# A minibinder against a Paenibacillus DUF6171 family protein

## The starting interface

The starting design was a 93-residue minibinder that lay against a DUF6171 family protein from Paenibacillus, mainly through its first and third helices.

Target sequence: MATPPCRGCPGAMEVTAEQIVRLTDVVRRTPSDCVPDDVYEQRLVRCRECESLLDSHTCRHCGCFVQVRALLKERGCPYPGGSRWAV

Starting design: QSQLNIDLKELISDARLLLRTIFPDLSEEEIILYVAYFVLLYMKENGGKIDKENFMDAFLAKYLKGDRPEEFEDFDEEDQEEVKEIIEFVRNQ

All structures were computer models, and effects on binding were predicted by scoring their interfaces rather than measured.

On binder helix 1, Ser13 and Asp14 hydrogen-bonded to target Gln19, and Asp14 paired with target Arg22. Binder Leu17 and Thr21 rested against target Phe65 and Val68, respectively. From helix 3, Met56, Leu60 and Leu64 covered target Val26, Val27 and Leu72, while Asp57 formed a salt bridge with target Arg29.

Each mutant carried several binder swaps and was compared with the parent sequence, meaning the best design up to that point.

## The two contact helices

The mutant combining p.Leu18Met and p.Thr21Gln in helix 1 with p.Glu28Tyr in helix 2 was predicted to strengthen binding. Leu18 had only grazed target Val68, whereas the longer, flexible methionine reached the hydrophobic patch of target Leu23, Val26 and Val27. Gln21 gave up threonine's contacts with target Arg69 but lay against target Phe65 and hydrogen-bonded to its backbone. Position 28 made no steady contact, so the helix 1 swaps were the likelier contributors. This mutant became the parent sequence.

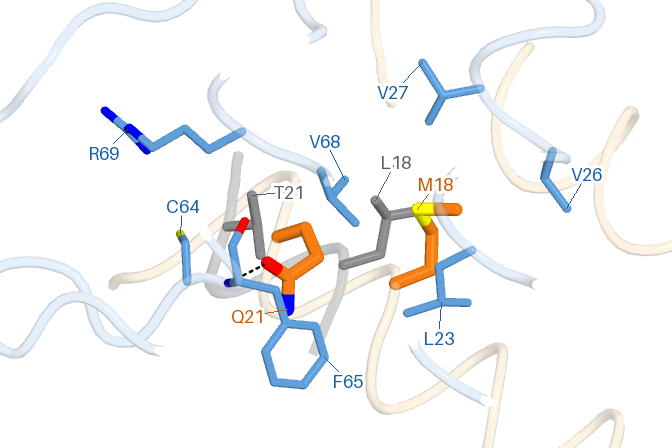
Binder swaps p.Thr21Gln and p.Leu18Met near target Leu23, Val26, Val27 and Phe65, with old side chains gray, new ones orange and target residues blue. Throughout, dashed lines are the polar contacts of just the one model drawn; only those that persist from model to model count as bonds in the text.

With p.Arg20Leu in helix 1 and p.Met56Leu and p.Asp57Ile in helix 3, predicted binding was greatly reduced. The mutant could not be placed reliably. Arg20 had only brushed the target and Met56 had rested on target Val26. Isoleucine could not replace the salt bridge from Asp57 to target Arg29, which may have contributed.

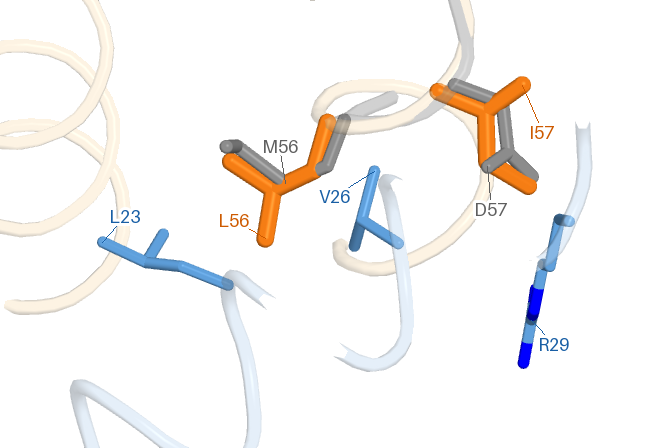
Binder swaps p.Asp57Ile and p.Met56Leu with target Leu23, Val26 and Arg29.

A mutant carrying p.Asp14Asn, p.Pro24Gln in the loop after helix 1, and p.Leu64Ile scored far below the parent sequence. Neutral Asn14 lost the salt bridge to target Arg22, and binder Glu10 stopped packing against that arginine. Gln24 kept proline's contact with target Cys62 but not Cys64, while Ile64 retained leucine's partners. Removing an acid beside the arginine was a plausible cost.

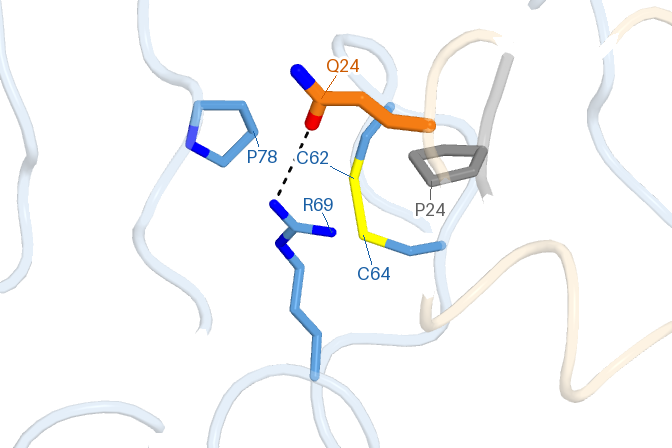
Binder swap p.Pro24Gln with target Cys62, Cys64, Arg69 and Pro78.

## Helix 1 and the target's Arg22 and Phe65 surfaces

Together, p.Glu10Asp, p.Asp14Gly and p.Gln21Val were predicted to weaken binding severely. No dependable arrangement emerged. Of the acids that had paired with target Arg22, one was shortened and the other replaced by glycine, which tends to destabilize helices. Valine also lacked an amide to bond with the backbone of target Phe65.

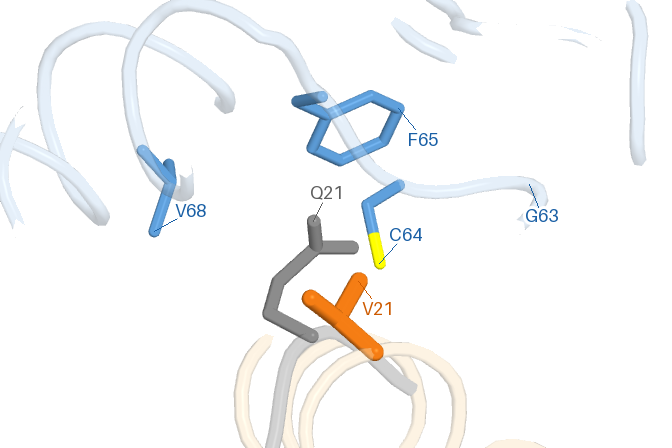
Binder swap p.Gln21Val, overlaid on the parent's pose, with target Cys64, Phe65 and Val68.

Predicted binding also fell sharply with p.Leu17Phe, p.Gln21Arg and p.Leu64Val. The binding mode was uncertain, so new contacts could not be assigned. Arginine brought length and charge to a position that had sat against uncharged target Cys64, Phe65 and Val68, and valine shortened the side chain facing target Leu72. Phe17 added a ring where leucine had met target Gln19 and Phe65.

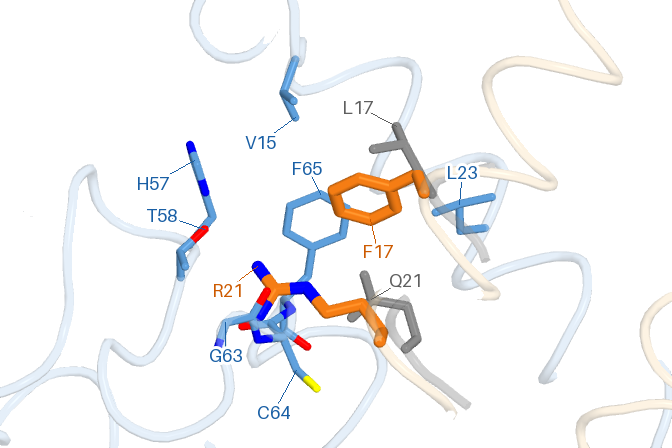
Binder swaps p.Gln21Arg and p.Leu17Phe, overlaid on the parent's pose, with target Val15, Leu23, Cys64 and Phe65.

The combination of p.Glu10Asp, p.Leu17Ile and p.Gln21Met scored below the parent sequence. The shorter Asp10 scarcely reached target Arg22, and the salt bridge was gone. Ile17 stayed on target Phe65, trading Gln19 for Leu23 and Cys64. Met21 still packed against target Phe65 but no longer bonded to its backbone, although its own backbone bonded to target Arg69. Hydrophobic contact apparently did not make up for the lost polar interactions.

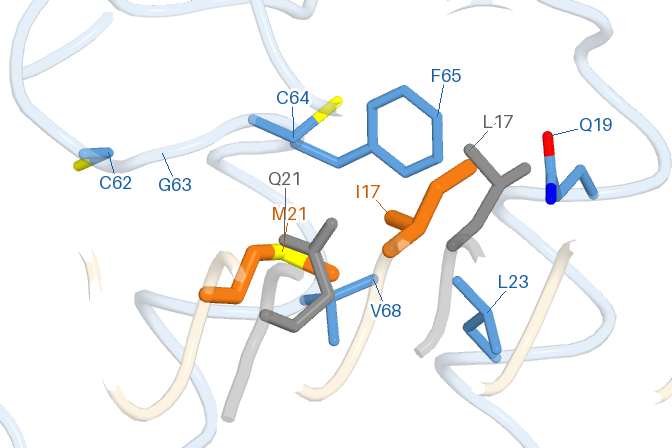
Binder swaps p.Gln21Met and p.Leu17Ile with target Gln19, Leu23, Phe65 and Val68.

Introducing p.Met18Leu, p.Gln21Trp and p.Pro24Glu greatly reduced predicted binding. The model found no convincing placement. Position 18 reverted to a residue that had hardly met the target, bulky tryptophan may have crowded the site beside target Phe65, and a charge replaced the proline that had rested on target Cys62 and Cys64.

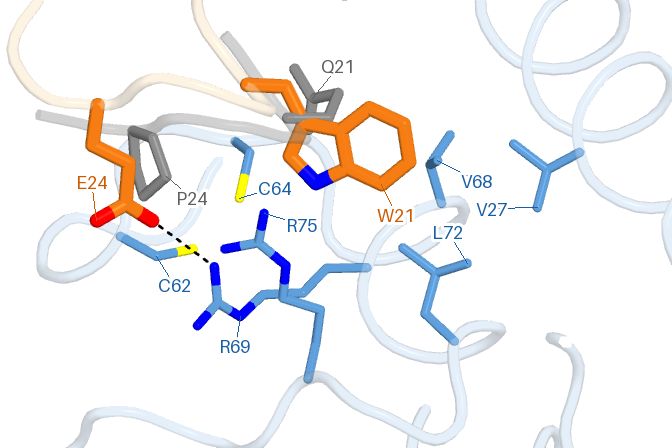
Binder swaps p.Gln21Trp and p.Pro24Glu with target Cys62, Cys64, Val68 and Arg69.

The mutant with p.Arg20Lys, p.Gln21Arg and the loop swap p.Leu26Ala scored far below the parent sequence. Its orientation was unresolved. Since Arg20 had made only slight contact and Leu26 nothing steady, suspicion fell on the loss of Gln21, though effects on the binder's fold could not be excluded.

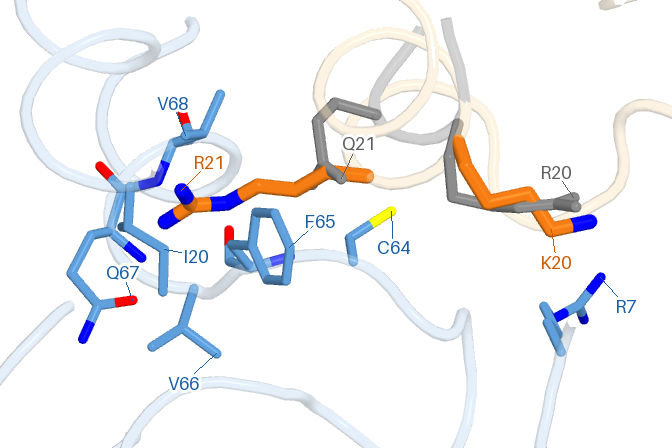
Binder swaps p.Gln21Arg and p.Arg20Lys, overlaid on the parent's pose, with target Cys64, Phe65 and Val68.

A large loss of binding was predicted for p.Asp14Pro, p.Met18Phe and p.Leu64Lys. No trustworthy complex was obtained. Proline removed an acid facing target Arg22 and probably distorted helix 1. A rigid ring replaced methionine at the target's Leu23 patch, and lysine replaced the leucine beside target Leu72.

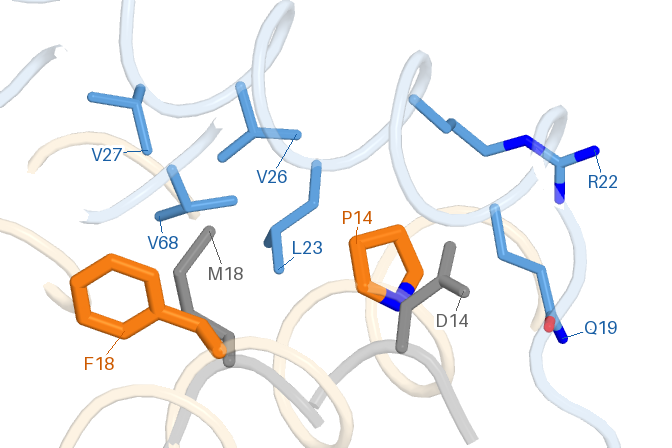
Binder swaps p.Met18Phe and p.Asp14Pro with target Arg22, Leu23, Val26 and Val27.

Predicted binding was reduced by p.Glu10Lys, p.Ile22Leu and p.Met56Leu. Leu22 kept the backbone hydrogen bond to target Arg75, and Leu56 still lay on target Val26. Lys10, however, put a positive charge where glutamate had paired with target Arg22, making repulsion the likeliest explanation.

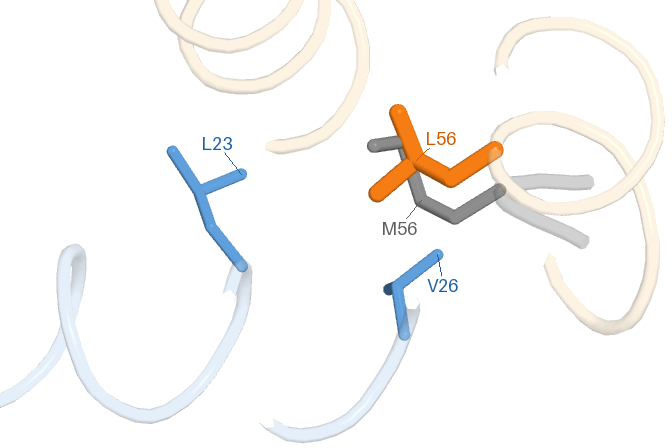
Binder swap p.Met56Leu with target Leu23 and Val26.

The swaps p.Met18Leu, p.Gln21Asn and p.Leu64Lys were predicted to weaken binding markedly. Leu18 merely skimmed the hydrophobic patch. Asn21 preserved the hydrogen bond to the backbone of target Phe65 but no longer packed against that residue. Lys64 lost target Leu72, and binder Lys65 lost its salt bridge to target Asp33. The amide bond alone seemed insufficient amid these losses.

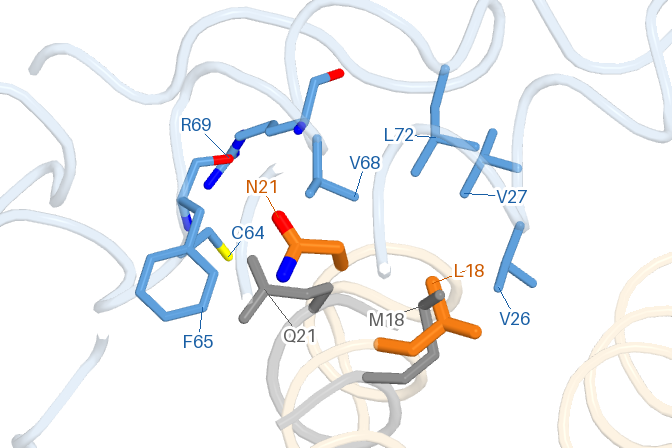
Binder swaps p.Gln21Asn and p.Met18Leu with target Val26, Val27, Phe65 and Val68.

## Helix 3, the outer positions and the interface rim

With p.Tyr34Asn in helix 2 and p.Ala58Glu and p.Leu60Tyr in helix 3, predicted binding was improved. Tyr60 kept leucine's packing on target Val26 and Val27 and added a hydrogen bond to target Asp33. A ring tipped with a hydroxyl seemed suited to this border between hydrophobic and acidic surface, though the swap was never tested alone. Positions 34 and 58 had no steady target contact. Elsewhere, binder Gln21 gained a backbone hydrogen bond to target Arg75, and binder Glu53 packed against target Arg29. All three swaps entered the parent sequence.

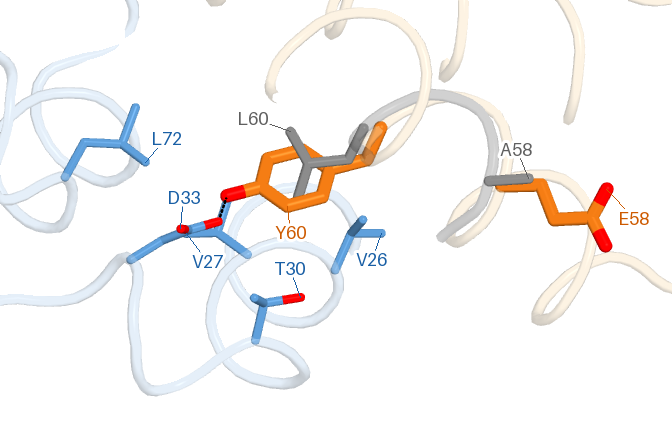
Binder swaps p.Leu60Tyr and p.Ala58Glu with target Val26, Val27, Thr30 and Asp33.

The mutant bearing p.Ile12Val, p.Lys62Arg and p.Lys84Asp, in helices 1, 3 and 4, scored below the parent sequence. None of these positions steadily touched the target before or after, yet the newly gained Gln21 and Glu53 contacts disappeared. The contacts did not reveal why.

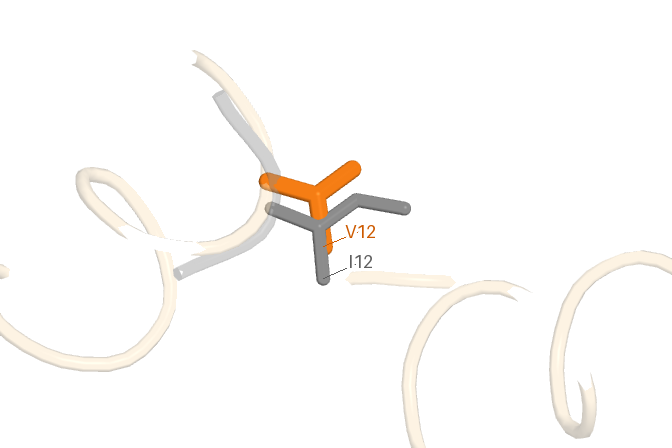
Binder swap p.Ile12Val, with no target residue near enough to be drawn.

For p.Met18Val, p.Gln21Tyr and p.Lys65His, predicted binding dropped steeply. Short Val18 barely reached target Leu23. Tyr21 packed broadly but lost the hydrogen bonds to target Phe65 and Arg75, and His65 did not sustain lysine's salt bridge to target Asp33. The binder shifted, taking Met56 off target Val26, perhaps because several anchors changed at once.

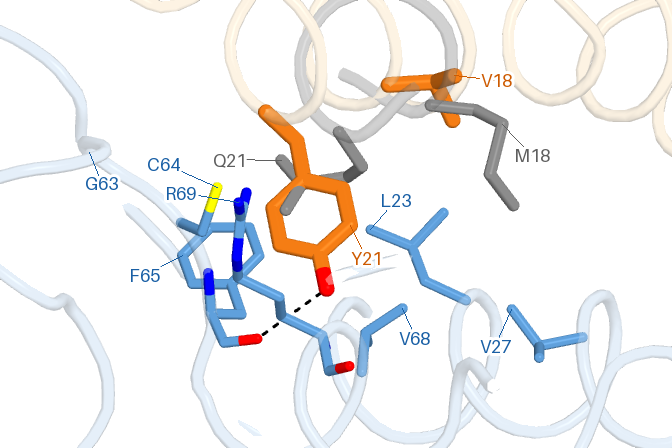
Binder swaps p.Gln21Tyr and p.Met18Val with target Leu23, Phe65, Val68 and Arg69.

Combining p.Ile22Arg, p.Glu53Asp and p.Leu64Ser was predicted to weaken binding. Asp53 preserved the salt bridge to target Arg29. At the end of helix 1, however, the new arginine placed a like charge near target Arg75, to which isoleucine's backbone had bonded. Small Ser64 lost target Leu72 and only grazed target Asp33. Either change could have been costly.

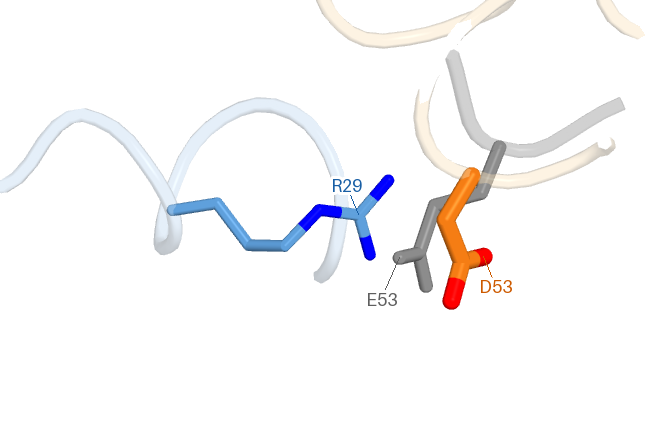
Binder swap p.Glu53Asp with target Arg29.

Predicted binding was essentially unchanged by p.Lys9Glu, p.Leu17Phe and p.Leu64Arg. Position 9 stayed off the interface, and Phe17 kept leucine's contacts with target Val15, Gln19 and Phe65, suggesting that the ring was tolerated. Arg64 left target Leu72 but packed against target Thr30 and formed a salt bridge with target Asp33, possibly an even trade. The parent sequence was retained.

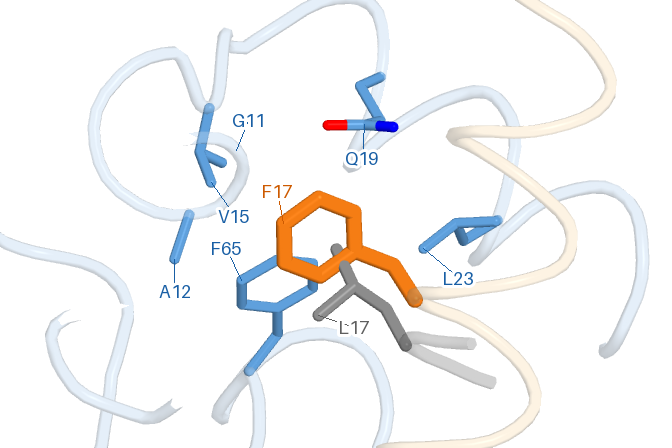
Binder swap p.Leu17Phe with target Val15, Gln19, Leu23 and Phe65.

## The complete interface

The best design carried p.Leu18Met, p.Thr21Gln, p.Glu28Tyr, p.Tyr34Asn, p.Ala58Glu and p.Leu60Tyr. It scored far above the starting design, with a confidently predicted interface.

Final design: QSQLNIDLKELISDARLMLRQIFPDLSYEEIILNVAYFVLLYMKENGGKIDKENFMDEFYAKYLKGDRPEEFEDFDEEDQEEVKEIIEFVRNQ

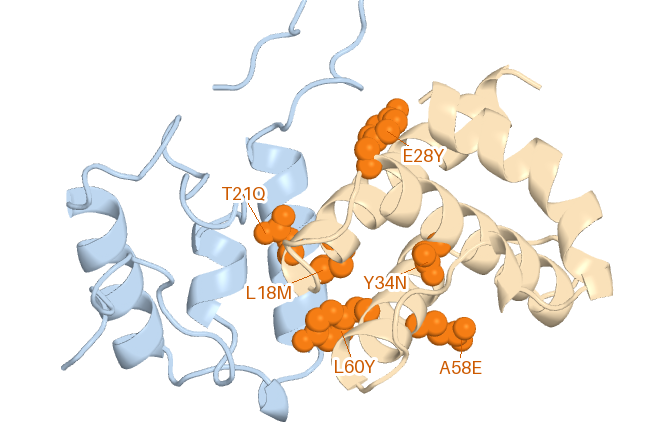
The final complex, with the target pale blue, the binder pale orange and side chains differing from the start as orange spheres.

Although no swap was isolated, the predictions favored a hydrophobic center bordered by complementary charges. On binder helix 1, they favored flexible Met18 on target Leu23 and Val26, leucine or phenylalanine at 17, and Gln21, which both packed against target Phe65 and bonded to its backbone. Glu10 and Asp14 supplied acids for target Arg22.

On helix 3, they favored acids at 53 and 57 for target Arg29, a hydrophobic residue at 56, Tyr60 spanning the target's valines and Asp33, and Lys65 paired with that aspartate. Position 64 appeared to accept leucine for packing or arginine for a salt bridge.

The predictions argued against positive charges at binder positions 10 and 22, loss of the acid at 14, replacement of Met18 or Gln21, and small side chains at 64.